Mutating a minibinder against a putative pre-16S rRNA nuclease

The target, a putative pre-16S rRNA nuclease from the Parcubacteria group: MSHVLAIDYGKKNVGIAITVDADHKIVPLTTLDACGPDFWDDMDECVKEHDISTIVVGLPLGLNDTETEQTREARDFIETVRARYALPVHEYDERMTSRLADQLVSQPLQTNMPVDHFVAAQILEEYLNKI

The starting 69-residue minibinder: SPRYRRYYLSWKAFADRLREEQREQIRAVERKFPEGSPEYIEAIRQVNEFYGLLLAIVEKYKNQFKDDQ

A model of the two together, with the target as the first chain:
């Protein structure tokens, strides 16, 4: 079966979620260290071990469609992923997913737990609901 | 499936740790503000709202595999 992998890209943390099974259940899979020496080996494992046929990467646009430094970094990452895996890579406008991300940004509180893979799962769910 | 049981158990542990963090944040509010003060009430509401959001999301994905236990 063909599966989708979603990515919540960030400078430090990269959240990964995948579909599994015929009914496309969503697994918040892992959070990877973007600065770690094993990052691309770990990415390869996520893509190759789960029968992935499509990749979706969240694109963090600013207010009024403003492209930020974060937007440009995410696009550079997308081009690297396209070149590496030879799979369709789609951008997903993160402003469309945004309850968790908006709530986290608006809060003075922070968790010590890495939640990036749950953000990736929300991106994946919203992407699947639109196609 | 053993794979899905591992996912379920790891997310259950993740949710439990979030609940522990929530309790620590509530205790910090209790130390900082008099019980019943407007500051106490608002801070408790914010803590519960933040962790309620995170826990709801974790539970949502965990419960997809509930019947696989």
């Amino acid at each position: 079966m063909s599966h989708v992998l979603a990515i919540d890209y960030g400078k430090k943390n990269v959240g990964i979620a995948i579909t599994v099974d015929a009914d496309h259940k969503i697994v918040p899979l892992t959070t990877l260290d973007a600065c770690g020496p094993d990052f691309w080996d770990d990415m390869d494992e996520c893509v190759k071990e789960h029968d992935i046929s499509t990749i979706v990467v969240g694109l963090p646009l600013g207010l009024n469609d403003t492209e930020t430094e974060q937007t440009r970094e995410a696009r550079d990452f997308i081009e690297t992923v396209r070149a590496r895996y030879a799979l369709p890579v789609h951008e997903y406008d993160e402003r469309m997913t945004s309850r968790l991300a908006d709530q986290l940004v608006s809060q003075p509180l922070q968790t010590n737990m890495p939640v990036d893979h749950f953000v990736a799962a929300q991106i994946l769910e919203e992407y699947l609901n639109k196609i | 499936s053993p794979r899905y049981r591992r996912y379920y158990l790891s997310w259950k542990a993740f949710a439990d740790r979030l609940r522990e963090e929530q309790r620590e944040q509530i205790r910090a509010v209790e130390r900082k503000f008099p019980e019943g003060s407007p500051e106490y009430i608002e801070a408790i509401r914010q803590v519960n709202e933040f962790y309620g959001l995170l826990l709801a999301i974790v539970e949502k994905y965990k419960n997809q595999f509930k019947d696989d236990q």

The binder lays two helices across the site. There the target offers a strand surface around V20, I26, V27 and P28, helices bearing L100, F118 and E125, and a loop from Q107 to V115. All structures and changes in binding described here come from computational prediction, and none was measured in the lab. Each variant is built on and compared with the template, the best design so far.

Q: What comes of F to I at position 14, V to M at 58 and Y to S at 61?

A: Binder F14 rests against target M113, V115, H117 and F118, and V58 also meets F118. Y61 spans target I26, P28, F118 and A121, hydrogen bonding to E125 and the backbone of A121 and Q122. Predicted affinity falls sharply, and the template stays. No reliable pose emerges. Serine probably cannot replace the tyrosine's reach, though any of the mutations could contribute.

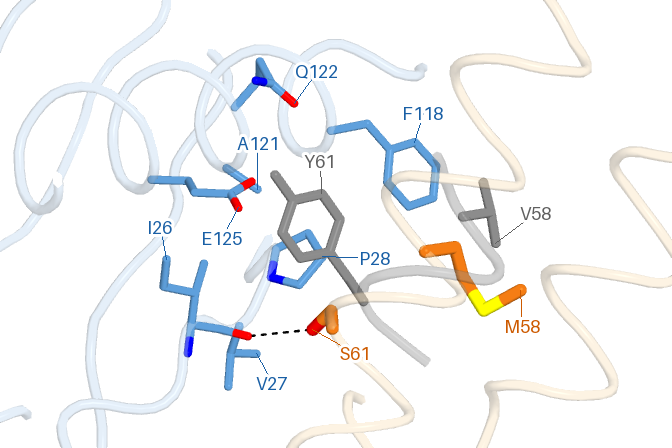
Y61S and V58M near target I26, P28, F118 and E125, with old side chains gray, new ones orange and target residues blue. Throughout, dashed lines are the polar contacts of just the one model drawn; the description keeps to bonds found in a majority of the models.

Q: How about Y to H at position 4, V to P at 58 and K to T at 60?

A: Binder Y4 lies on target V20 and hydrogen bonds to D21, V58 touches F118, and K60 forms a salt bridge with E125. The variant comes out far behind in the prediction and is dropped. Its placement is again uncertain. Proline may disrupt the second helix, and threonine gives up the charge pairing.

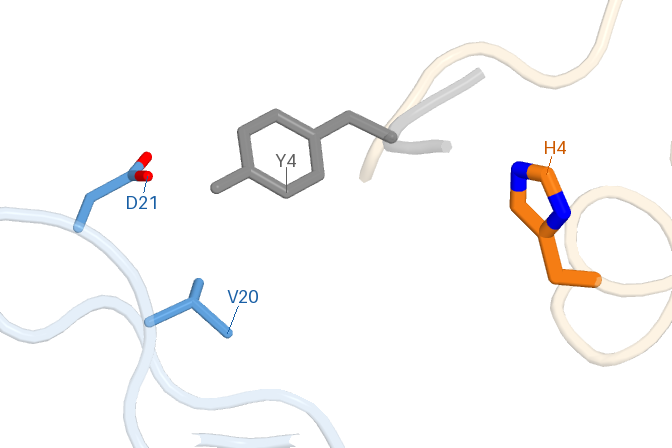
Y4H beside target V20 and D21, with the variant overlaid on the earlier pose.

Q: What happens with F to Q at position 14 and D to Y at 68?

A: Binder F14 sits on the target patch from M113 to F118, while D68 only grazes target K25. Computed binding goes up, making this the new template. Q14 keeps M113 and hydrogen bonds to target H117, whereas Y68 finds no lasting partner. A polar group may suit H117 better than a ring does, but the mutations are not tested separately.

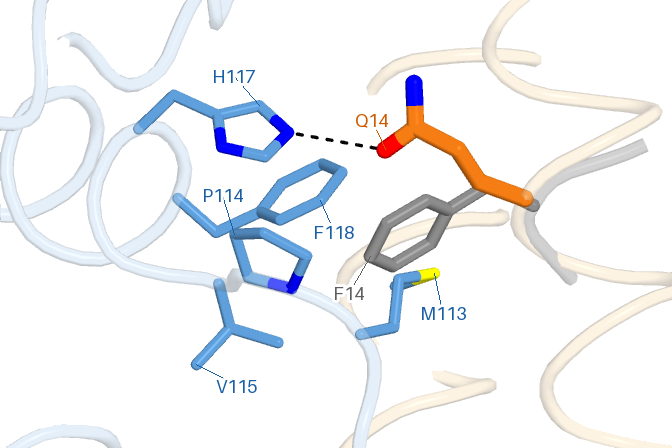
F14Q among target M113, V115, H117 and F118.

Q: Does N to D at position 63 matter?

A: Binder N63 has no stable contact with the target. Predicted affinity falls, so the mutation is discarded. D63 makes no contact either, yet binder Y4 shifts from target V20 and D21 to L29 and E45. The contacts do not explain why.

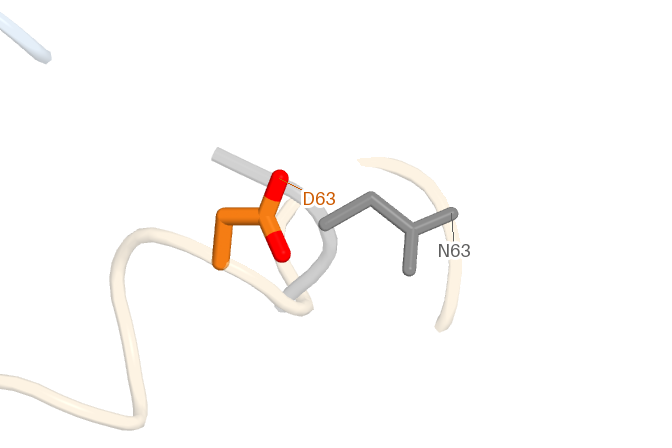
N63D, with no target residue near enough to draw.

Q: And Q to E at position 46?

A: Binder Q46 brushes target P108 and L109. Computed binding holds steady, and the template is unchanged. E46 only skims L109, so its charge probably has little to act on.

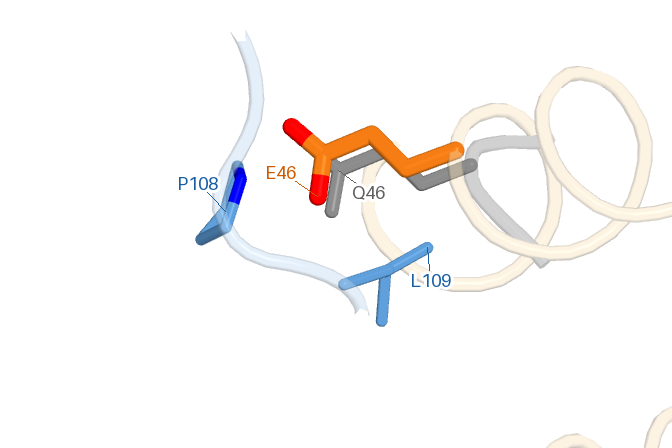
Q46E near target P108 and L109.

Q: What if Q to E at position 46 joins L to F at 18 and I to V at 57?

A: Besides the glancing Q46, this alters binder L18, on target M113, and I57, on L100 and F118. The variant comes out ahead in the prediction, and all three mutations enter the template. F18 adds target V115, V57 adds Q122, and binder Q25 gains a hydrogen bond to the Q110 backbone. Since E46 alone was neutral, the gain likely reflects a better hydrophobic fit at 18, 57 or both.

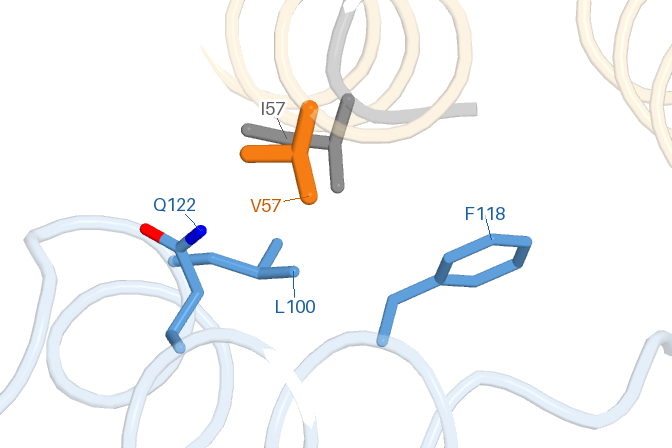
I57V against target L100, F118 and Q122.

Q: What follows from Y to M at position 4, F to A at 18 and Q to L at 64?

A: Binder Y4 engages target V20 and D21, and F18 covers M113 and V115. Q64 leans on target K25 and hydrogen bonds to the I26 backbone. Computed binding goes down steeply, and nothing is kept. M4 and L64 lose their predecessors' hydrogen bonds, and A18 no longer reaches V115. Removing the ring at 18 is a plausible cause, though not an isolated one.

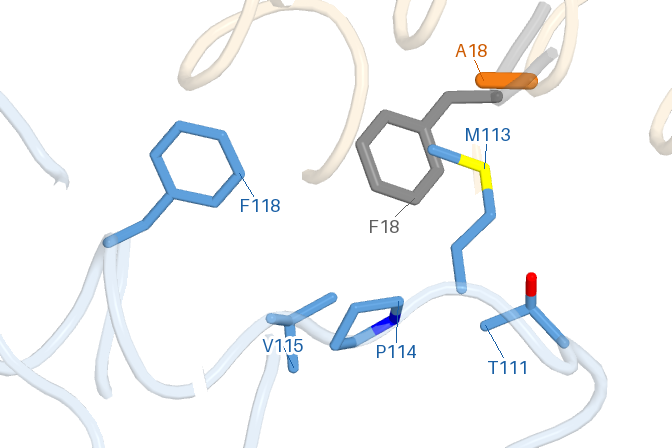
F18A facing target M113, V115 and F118.

Q: How do R to G at position 3 and E to M at 21 fare?

A: Binder R3 lightly touches target V20 and H50. E21 nestles against target T111, hydrogen bonding to it and to the N112 backbone. They come out far behind in the prediction, leaving the template as it is. G3 has no steady contact, and M21 lies on T111 and M113 without hydrogen bonds. The loop probably needs a polar partner here, though glycine could also loosen the helix.

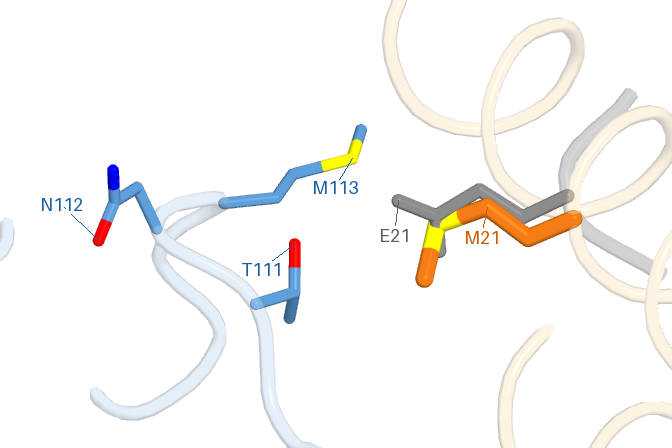
E21M beside target T111, N112 and M113.

Q: What does W to L at position 11 do?

A: Binder W11 contacts target V27, P28 and F118 and hydrogen bonds to the P28 backbone. Predicted affinity rises, and L11 joins the template. Leucine retains only the packing with P28 and F118, but binder F18 now reaches F118 and Q64 settles against I26. The smaller side chain may let its neighbours seat more closely.

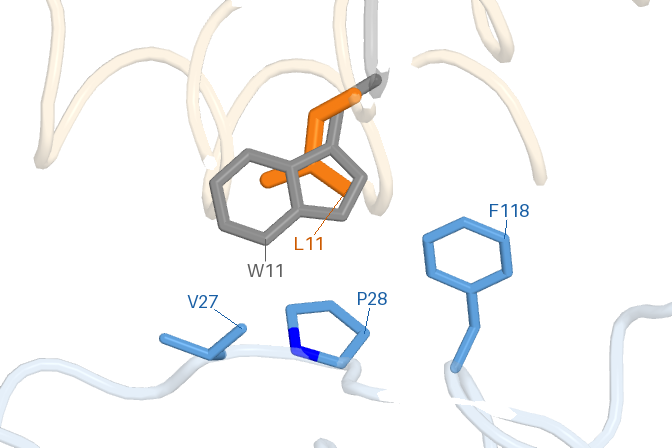
W11L over target V27, P28 and F118.

Q: What about R to G at position 17?

A: Binder R17 lies along target M113. Predicted affinity is essentially unchanged, and the template keeps arginine. G17 hardly reaches M113, suggesting that this contact adds little.

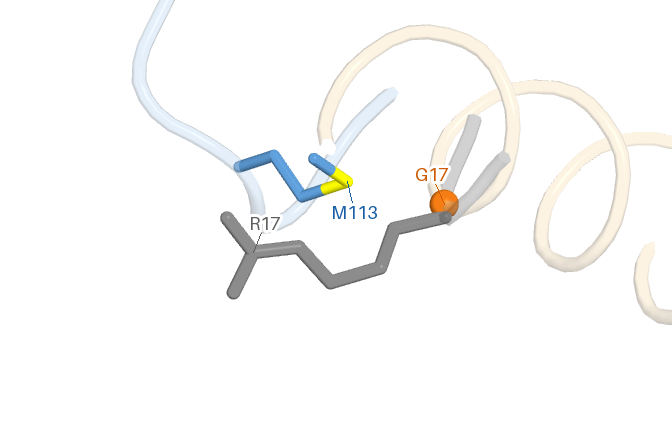
R17G next to target M113.

Q: Where do F to Y at position 18 and E to T at 21 lead?

A: Binder F18 covers target M113, V115 and F118, while E21 bonds to T111 and N112. Computed binding drops a long way, and both mutations are set aside. Y18 gains a hydrogen bond to the P114 backbone but loses V115, and T21 only brushes the loop. Threonine is probably too short to replace glutamate, and the added hydroxyl may fit poorly on a hydrophobic patch.

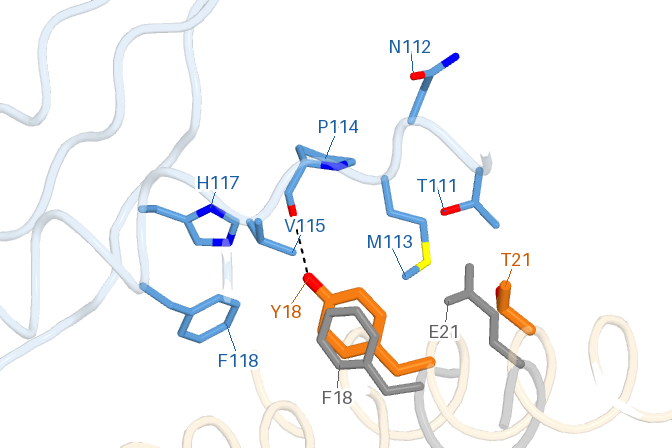
F18Y and E21T along target T111, N112, M113, P114 and V115.

Q: What is the effect of A to G at position 43 and E to N at 49?

A: Binder A43 has no regular target partner, and E49 just grazes Q103. The variant comes out level in the prediction and is not adopted. Neither new residue holds a contact, as fits positions outside the main interface.

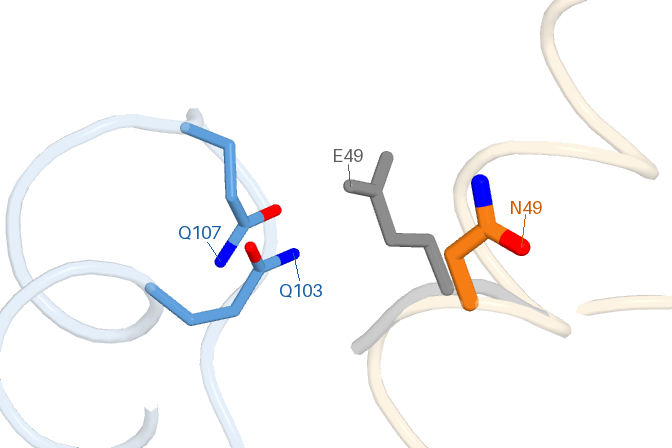
E49N near target Q103 and Q107.

Q: What if R to G at position 17 comes with Q to K at 25 and V to I at 47?

A: Binder R17 touches target M113, Q25 hydrogen bonds to the Q110 backbone, and V47 has no steady contact in this template. Computed binding barely moves, so the template stands. The new lysine preserves the backbone bond, G17 skims M113 and I47 stays clear. Either hydrogen bond donor seems to serve at 25.

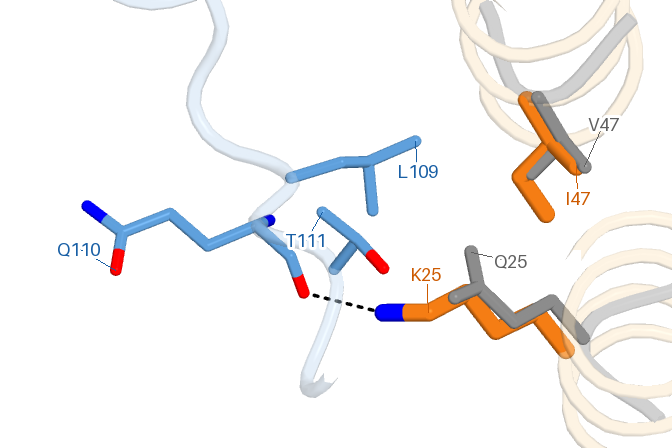
Q25K and V47I near target L109, Q110 and T111.

Q: How do L to Y at position 53 and Q to M at 64 compare?

A: Binder L53 meets target R99 and Q103. Q64 rests on target K25 and I26, bonding to the latter's backbone. Predicted affinity stays about the same, and neither mutation is retained. Y53 adds packing and a backbone hydrogen bond with target L100, while M64 keeps its packing but loses the bond. The effects may cancel, or both may be small.

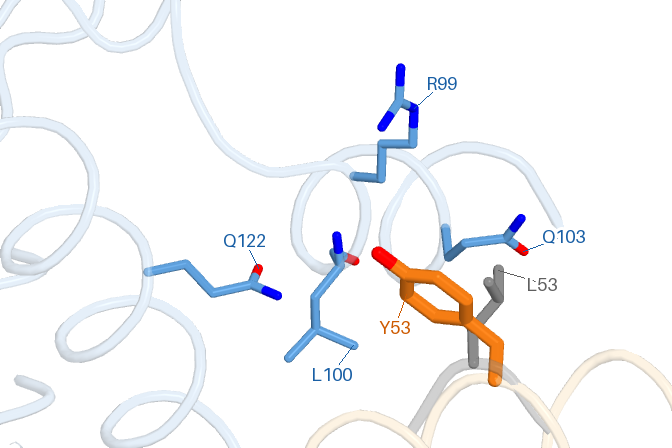
L53Y beside target R99, L100 and Q103.

Q: What comes of F to L at position 50?

A: Binder F50 sits against target L104, L109 and T111. The prediction shows a near tie, and F50 stays. L50 contacts target Q107, L109 and Q110 instead, so the loop seems able to accommodate either hydrophobic shape.

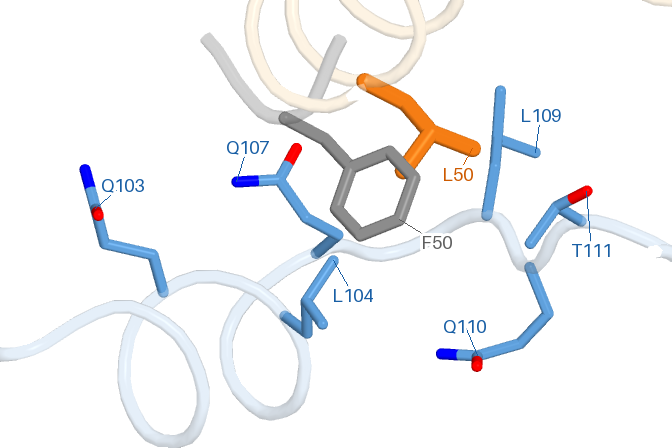
F50L among target L104, Q107, L109, Q110 and T111.

Q: And Y to F at position 4?

A: In this template, binder Y4 lies against target V20 and D21. Computed binding remains much as it was, and tyrosine is kept. F4 makes the same contacts, implying that the hydroxyl is dispensable.

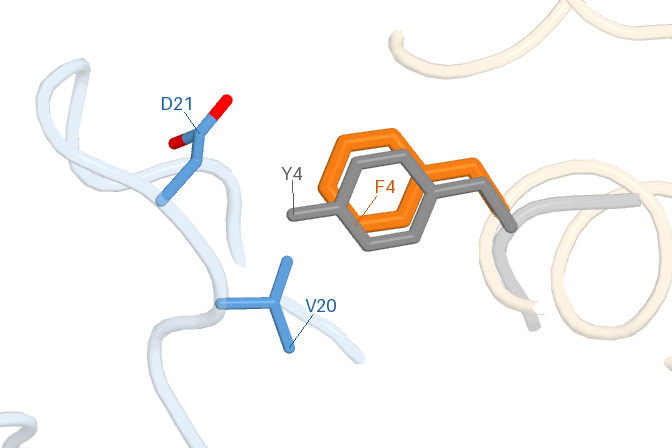
Y4F against target V20 and D21.

The best design carries W11L, F14Q, L18F, Q46E, I57V and D68Y. It comes out far ahead of the start in the prediction, with a confidently modelled interface.

Its sequence: SPRYRRYYLSLKAQADRFREEQREQIRAVERKFPEGSPEYIEAIREVNEFYGLLLAVVEKYKNQFKDYQ

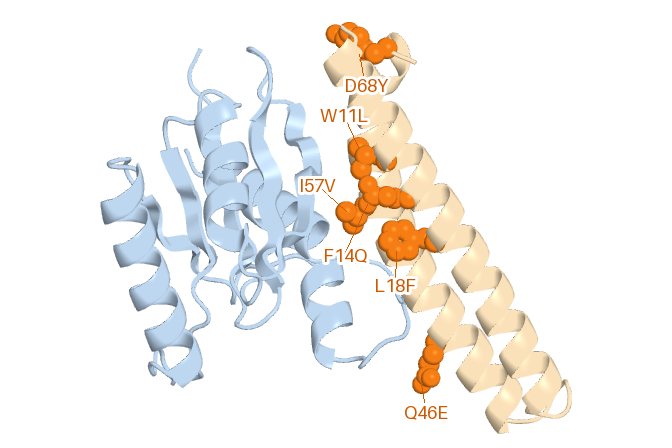
The final complex, with the target pale blue, the binder pale orange and side chains changed from the start as orange spheres.

The predictions favor a fitted hydrophobic surface around target F118, formed by binder L11, F18, V57 and V58. Leucine is preferred to tryptophan at 11, the only gain traced to a single mutation. Beside this surface they favor polar partners: binder Q14 for target H117, E21 for T111 and N112, and K60 and Y61 for E125, with Y61 also covering I26 and P28. A ring at binder position 4 suits target V20, and phenylalanine or leucine at 50 suits L109.

Binder positions 17, 25, 43, 46, 47, 49 and 53 appear tolerant of the changes tried. The predictions argue against aspartate at 63. They also caution against alanine or tyrosine at 18, methionine or threonine at 21, proline or methionine at 58, threonine at 60 and serine at 61, although each of those is seen only alongside other mutations.